Researcher: How does a binder grip helices that offer mostly small side chains and aromatic rings, with few hydrogen-bonding partners? That is the problem at this site on a DUF6950 family protein from the Rhizobium/Agrobacterium group.

The target is: MMCIEGALRAYVEAAEKQPVVWGESDCSAWAAKWVGAFHGRKLSVPHWRSQVEARQLIAEAGSLAALWTKVLSEYGLQQRYGAPEAGDVGIIETQVAGQVGVIFIHDALVVWRGEPAGARFLRPHPKAIVKVWALI

The starting nanobody is: EVQLQASGGGLVQPGGSLRLSCAASGITSSIRITSWYRQAPGKQREVVATIFKGGLILYQDSVEGRFTISRDMAKNTVYLQMNSLKPEDTAVYFCNALARHGRAREYWGQGTQVTVSS

Predicted complex (target, then binder):
Amino acid sequence: MMCIEGALRAYVEAAEKQPVVWGESDCSAWAAKWVGAFHGRKLSVPHWRSQVEARQLIAEAGSLAALWTKVLSEYGLQQRYGAPEAGDVGIIETQVAGQVGVIFIHDALVVWRGEPAGARFLRPHPKAIVKVWALI
Amino acid sequence: EVQLQASGGGLVQPGGSLRLSCAASGITSSIRITSWYRQAPGKQREVVATIFKGGLILYQDSVEGRFTISRDMAKNTVYLQMNSLKPEDTAVYFCNALARHGRAREYWGQGTQVTVSS
């Protein structure tokens, strides 16, 4: 088993025990923490403390994908155009919640933090994958 | 390259303690993740504790509260303090590192046996 997959399993399991807190453990903050922990330096992200503040930041950027693009390009993470790999982060489009930030698991499964608690899993259609950044 | 040397295994009674060490050498600044794995007879190898370069620490549920992973950055050594040991902790323990120097590469130390029995 790749040690990325083992670490990701533990990261997901830890999240399953914790409530979602806006700005600390929502889908964006959770993915940012994953990337920062891997590379050993924090991402430079705007601050938010509520869903309302998050929506305003997203609106100012144009979309969640646009906001992630700004943050991750400044961080130096490379966009991946091929198949996602375990540990990659990205944006998918969902019917109910619109764009969400996710971490990719093996074989097209994704995971993210959604209210009220724990982690959500989905196998998105390829068309629903908006953008992917390589963790490596 | 990175080389890993695991040590500290042994035989202890239930409730006892052991401290495992994983000394890293080579291009140690490239290490992103260090983990302890264990493999009991007839079972698959499983991760028990992980420490990220950025300091995030994660545990398997069955060891949380009993095991503590830590590191000494000056010695390039990661430790696993194992307290309140149970017979089900009996396994060969391996340290593992994921390093990134160009591309991601995984490195394994040799196993160290931990046996918990009366």

Modeller: Numbering is sequential along each chain, with no antibody scheme. All structures and binding outcomes here are computed, and none is measured. Each round is compared with the incumbent, the best design so far.

Researcher: The binder's Leu58, in CDR2, rests against target Ala10 and Tyr11. Should I expect Leu58 to Ala to boost binding?

Modeller: No, expect a large decline, with no reliable pose. Alanine is probably too short to cover that nonpolar patch.

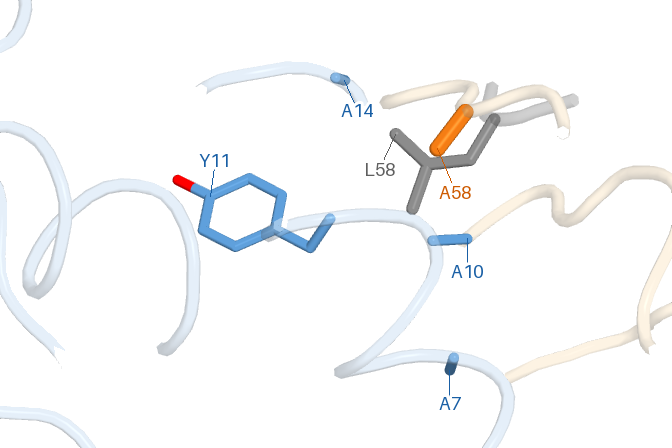
Leu58 to Ala near target Ala10 and Tyr11, with the old side chain gray, the new one orange and target residues blue. Throughout, dashed lines are the polar contacts of just the one model drawn; the text goes by what most predictions agree on, which may be fewer bonds.

Researcher: Binder Lys53 touches target Gly40, and Asn96 grazes target Cys3. How would predicted binding shift with both changed to Asp, plus Leu58 to Ala?

Modeller: It would likely weaken sharply, and the placement is uncertain. Ala58 does that alone, so the aspartates cannot be judged.

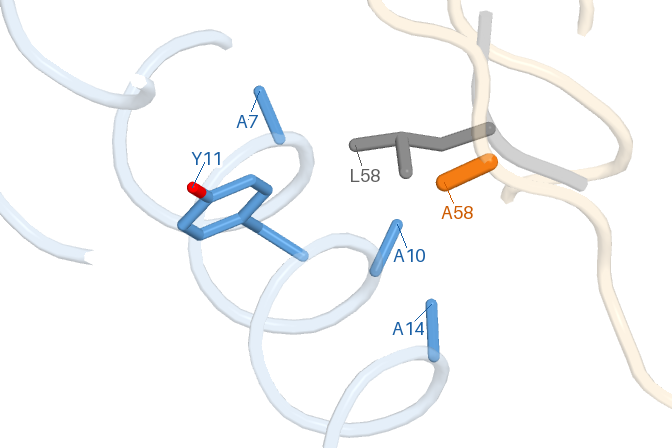
Leu58 to Ala beside target Ala7, Ala10 and Tyr11.

Researcher: Binder Ile33 meets target Phe38, Leu98 meets Cys3, Ile4 and Phe38, and Glu106 hydrogen-bonds to the Cys3 backbone. What are Ile33 to Thr, Leu98 to Gly and Glu106 to Leu likely to do?

Modeller: Likely diminish binding greatly, leaving no dependable pose. Lost nonpolar surface and the lost hydrogen bond could both contribute.

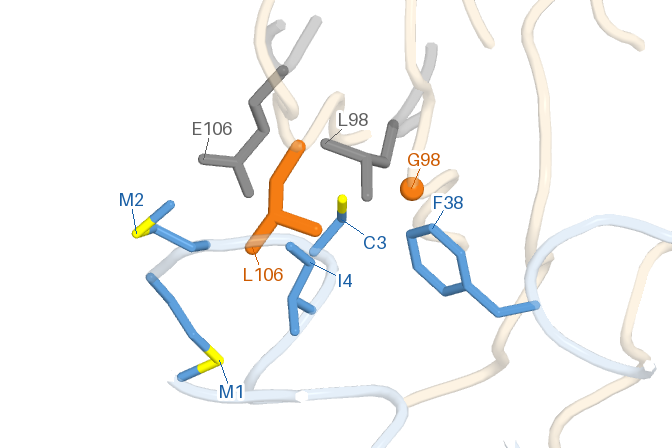
Glu106 to Leu and Leu98 to Gly near target Cys3, Ile4 and Phe38.

Researcher: Binder Leu56 lies against target Tyr11 and Ala37. What is the expected affinity change for Leu56 to Val with Leu98 to Arg?

Modeller: A large predicted decrease, without a settled pose. Valine shortens the reach and arginine brings charge into a greasy patch; either might be responsible.

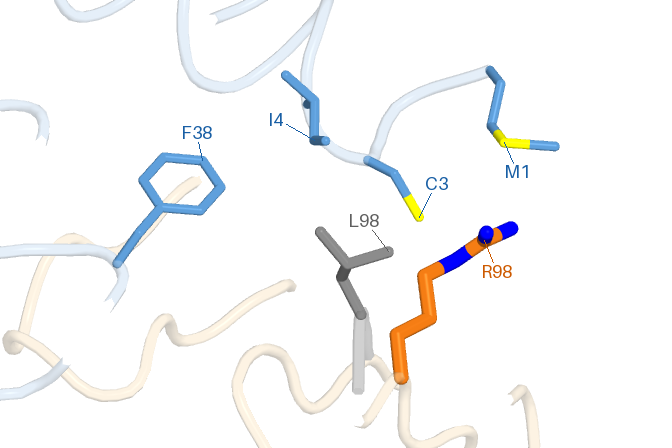
Leu98 to Arg near target Cys3, Ile4 and Phe38.

Researcher: Binder Arg32 leans on target Phe38, while Arg100 touches target Ile136 and hydrogen-bonds to its backbone. Should I expect gains from changing both to Met, with Leu56 to Phe?

Modeller: No, expect much weaker binding. No trustworthy pose emerges, so contacts cannot show which substitution matters.

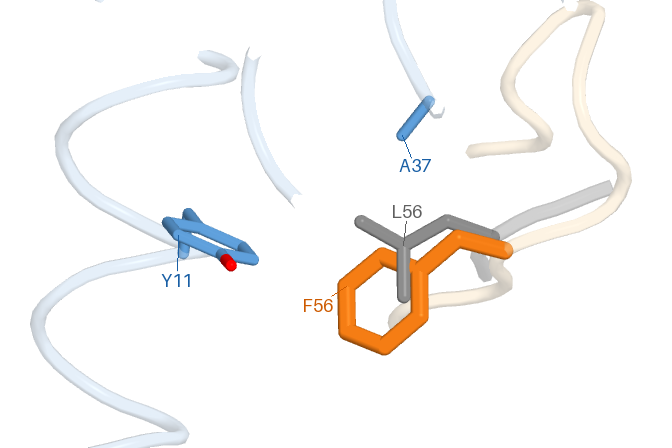
Leu56 to Phe near target Tyr11 and Ala37.

Researcher: Binder Gly54 makes a backbone hydrogen bond with target Ala37. How would predicted binding shift with Gly54 to Ala, Leu58 to Pro and Leu98 to Val?

Modeller: It would likely weaken greatly, with no convincing pose. Alanine and proline restrict the backbone and may distort CDR2, though nothing isolates them.

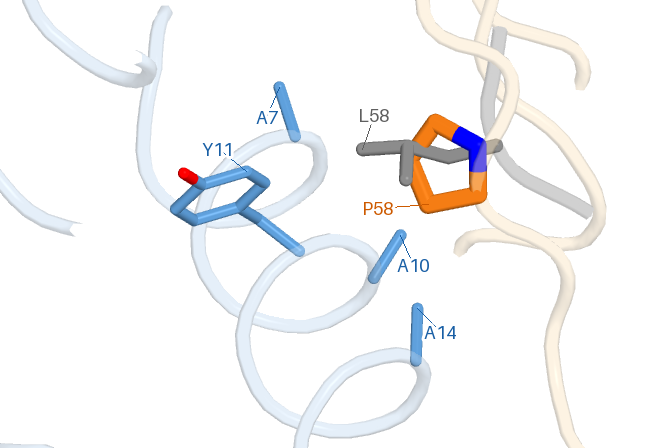
Leu58 to Pro near target Ala10 and Tyr11.

Researcher: At positions we have met, what are Gly54 to Val, Leu56 to Met and Leu98 to Ile likely to do?

Modeller: Likely diminish binding severely, and the pose is unresolved. The leucine replacements stay hydrophobic, so shape may matter, or the loop may need glycine's flexibility.

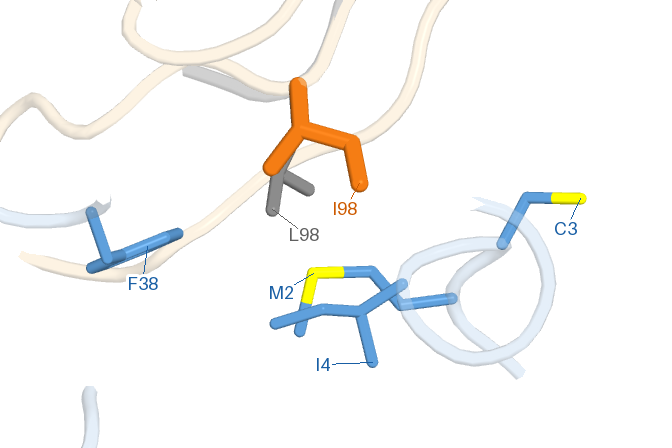
Leu98 to Ile near target Cys3, Ile4 and Phe38.

Researcher: What is the expected affinity change for Arg32 to Ile, by target Phe38, with Leu58 to Ile, by target Tyr11?

Modeller: A steep predicted decrease, with no credible pose. Isoleucine branches closer to the backbone than either original and may fit poorly at one site or both.

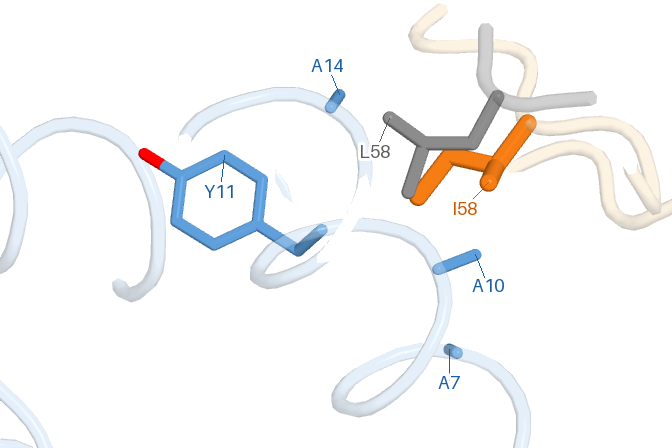
Leu58 to Ile near target Ala10 and Tyr11.

Researcher: Should I expect Lys53 to Arg alone, next to target Gly40, to boost binding?

Modeller: No, expect a decline. Arginine keeps the charge and still touches Gly40, so the contacts do not explain it.

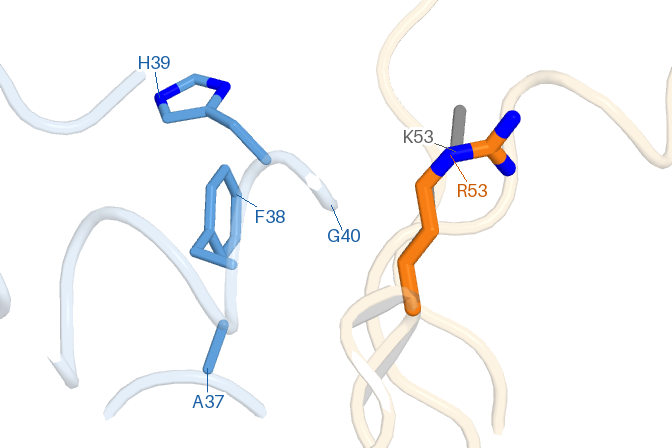
Lys53 to Arg near target His39 and Gly40.

Researcher: How would predicted binding shift with only Leu98 to Met, against target Cys3, Ile4 and Phe38?

Modeller: It would likely weaken, and the pose becomes doubtful. A flexible, unbranched chain may fill this spot less snugly.

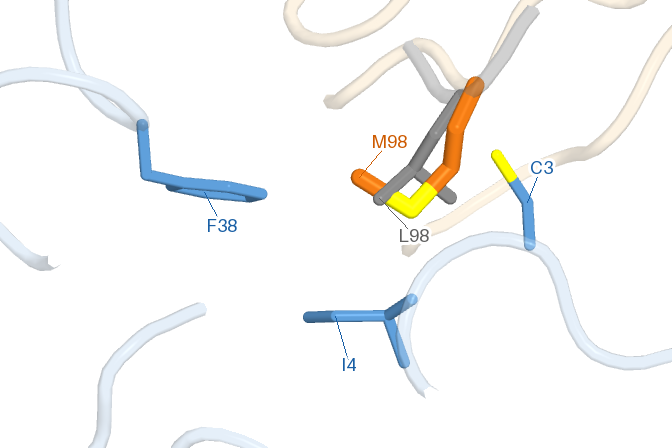
Leu98 to Met near target Cys3, Ile4 and Phe38.

Researcher: Binder Phe52 spans target Ala7, Trp34, Ala37 and Phe38. What is Phe52 to Val likely to do, together with Arg32 to His?

Modeller: Likely diminish binding greatly, with no firm placement. Both side chains shorten, which may leave the surface around Phe38 poorly covered.

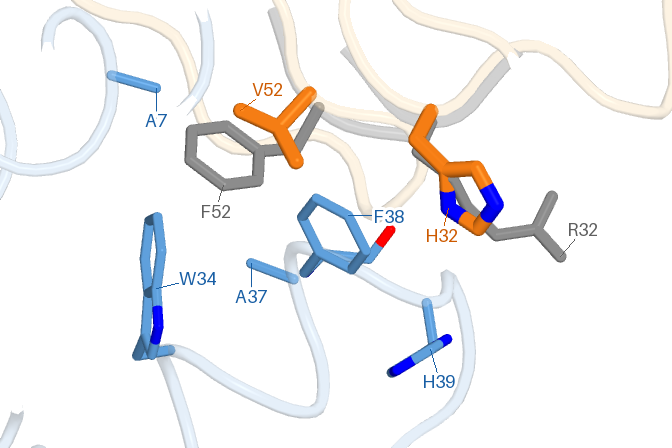
Phe52 to Val and Arg32 to His near target Trp34, Ala37 and Phe38.

Researcher: What is the expected affinity change for Ile33 to Leu, Lys53 to Arg and Asn96 to Ile? The originals touch target Phe38, Gly40 and, faintly, Cys3.

Modeller: A large predicted increase, and this becomes the incumbent. Leu33 and Ile96 both contact Cys3, and Arg53 adds His39. Binder Leu58 gains Ala7 and Glu106 bonds to the Met2 backbone, although Leu98 loses Cys3. Since Arg53 alone fares worse, better nonpolar coverage of Cys3 is a plausible cause, but the credit stays with the set.

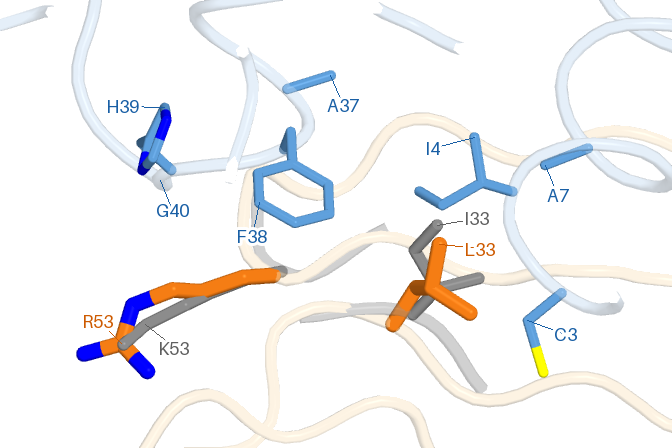
Lys53 to Arg and Ile33 to Leu near target Cys3, Phe38, His39 and Gly40.

Researcher: Should I expect Phe52 to Leu, in the patch around target Trp34, to boost binding?

Modeller: Yes, a boost is likely, and it is carried forward. Leu52 keeps Trp34 and Ala37 while giving up Ala7 and Phe38, and binder Leu98 regains Cys3. The smaller side chain may let its neighbours settle better.

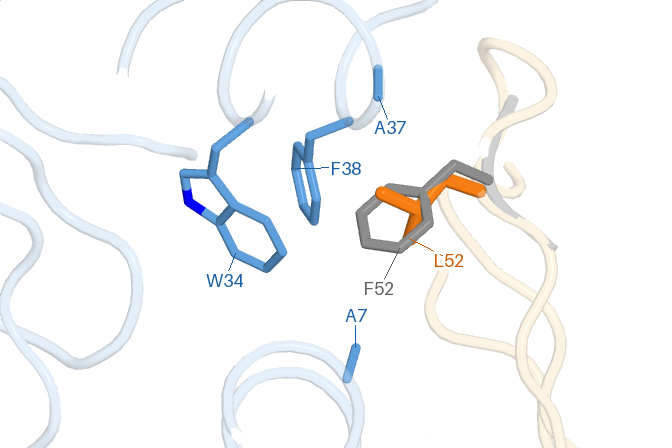
Phe52 to Leu near target Ala7, Trp34, Ala37 and Phe38.

Researcher: Binder Thr50 skims target Ala7, and Leu98 now also reaches target Met1. How would predicted binding shift with Thr50 to Val and Leu98 to Lys?

Modeller: It would likely weaken sharply, with no reliable pose. Burying lysine's charge is my suspect, though valine is not tested separately.

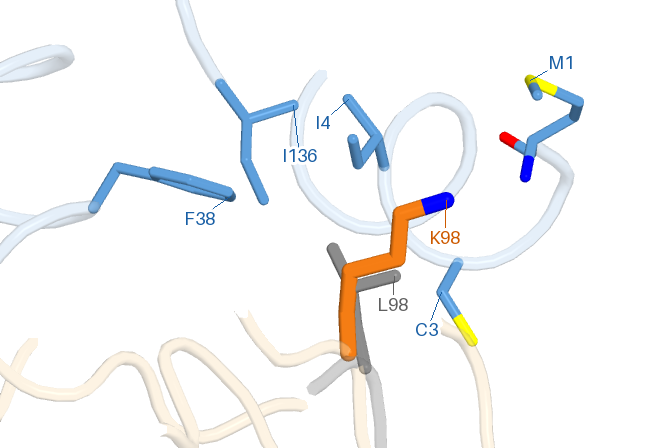
Leu98 to Lys near target Met1, Cys3, Ile4 and Phe38.

Researcher: Binder Leu58 covers target Ala7, Ala10 and Tyr11, and Arg100 still touches Ile136. What are Leu58 to Val, Leu98 to Phe and Arg100 to Ile likely to do?

Modeller: Likely diminish binding. Phe98 adds Ile136, and Ile100 and Leu52 both reach Phe38, but Val58 loses Ala7. That loss, or crowding around Phe38, may outweigh the additions.

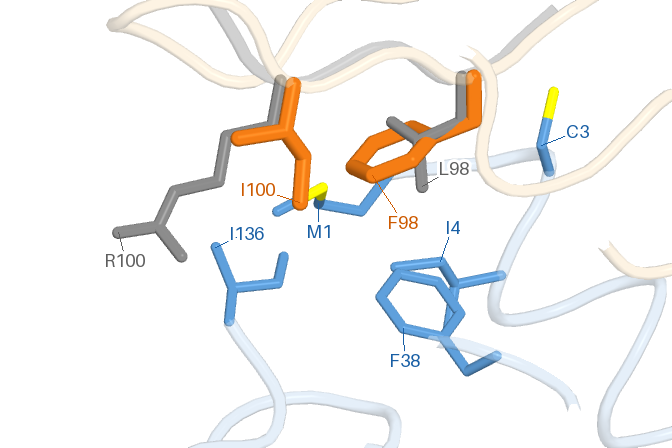
Leu98 to Phe and Arg100 to Ile near target Phe38 and Ile136.

Researcher: Binder His101 has no lasting target contact. What is the expected affinity change for His101 to Gly with Arg100 to Leu, beside target Ile136?

Modeller: A predicted increase, giving a new incumbent. Leu100 keeps Ile136, Gly101 stays clear of the target, and binder Arg32 gains His39. Leucine may suit its nonpolar partner better, or glycine may relax CDR3.

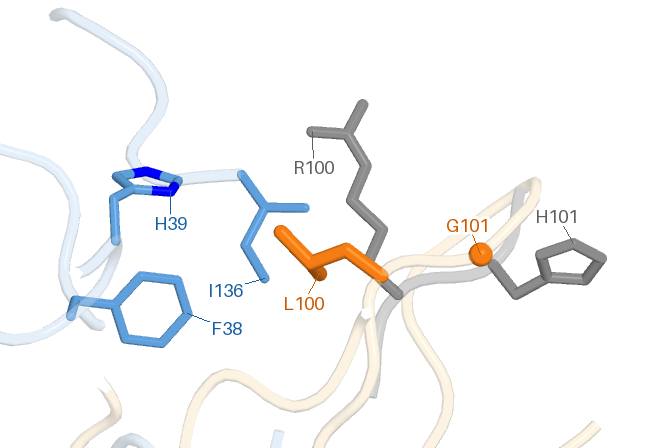
Arg100 to Leu and His101 to Gly with target Phe38, His39 and Ile136.

Researcher: Binder Ser35 makes no steady contact, and Thr50 only brushes target Ala7. Should I expect Ser35 to Asp with Thr50 to Arg to boost binding?

Modeller: No, expect a large decline and an uncertain pose. There may be little room for charged groups so near this nonpolar face.

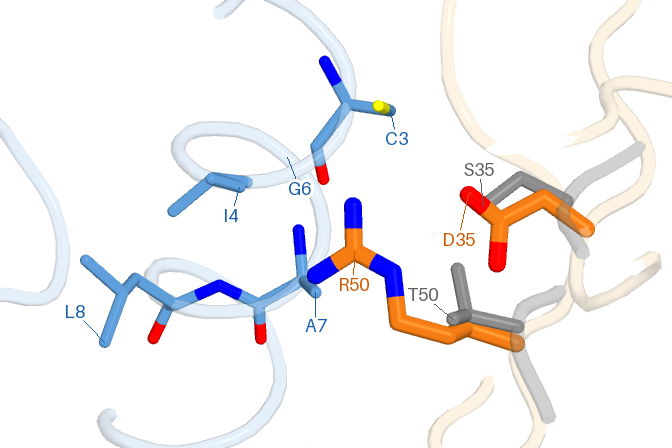
Thr50 to Arg and Ser35 to Asp, laid onto the earlier design's pose, near target Cys3, Ile4 and Ala7.

Researcher: Binder Arg32 touches target Phe38 and hydrogen-bonds to His39, Leu52 meets Trp34 and Ala37, and Ile96 now just grazes Cys3. How would predicted binding shift with Arg32 to Gly, Leu52 to Ile and Ile96 to Leu?

Modeller: It would likely weaken greatly. Gly32 loses His39 and scarcely reaches Phe38, while Ile52 trades Trp34 for Phe38. Leu96 contacts Cys3, but binder Leu98 loses Phe38 and Tyr37 loses its hydrogen bond to the Met2 backbone. These scattered losses suggest the whole fit loosens.

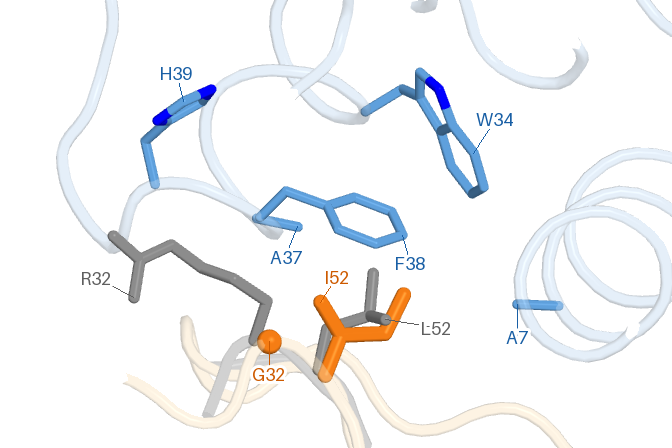
Leu52 to Ile and Arg32 to Gly near target Trp34, Phe38 and His39.

Researcher: Which design comes out best?

Modeller: The one carrying Leu33, Leu52, Arg53, Ile96, Leu100 and Gly101. It is predicted to bind far better than the start, with a confidently modelled interface.

Its sequence is: EVQLQASGGGLVQPGGSLRLSCAASGITSSIRLTSWYRQAPGKQREVVATILRGGLILYQDSVEGRFTISRDMAKNTVYLQMNSLKPEDTAVYFCIALALGGRAREYWGQGTQVTVSS

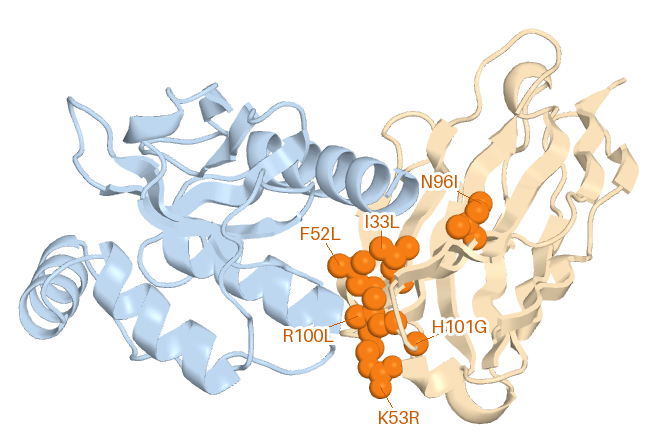
The final complex, with the target pale blue, the binder pale orange and side chains that differ from the start as orange spheres.

Researcher: So what does this target want from a binder?

Modeller: The predictions favor leucines across its nonpolar face: binder 33 and 98 on target Cys3 and Phe38, 52 on Trp34 and Ala37, 56 and 58 around Tyr11, and 100 on Ile136. Single substitutions support leucine at 52, 58 and 98; evidence elsewhere comes from combinations.

Polar contacts complete the model. Binder Arg32 and Arg53 engage target His39, Gly54 bonds to the Ala37 backbone, Tyr37 and Glu106 hold the backbone near the target's N-terminus, and Asp61 and Glu64 pair with Lys17. The predictions argue against truncating Leu58 and, less directly, against replacing Arg32 or Gly54 or placing charge at 35, 50 or 98. They also caution against treating hydrophobic side chains as interchangeable, or assuming that more contacts mean a better fit.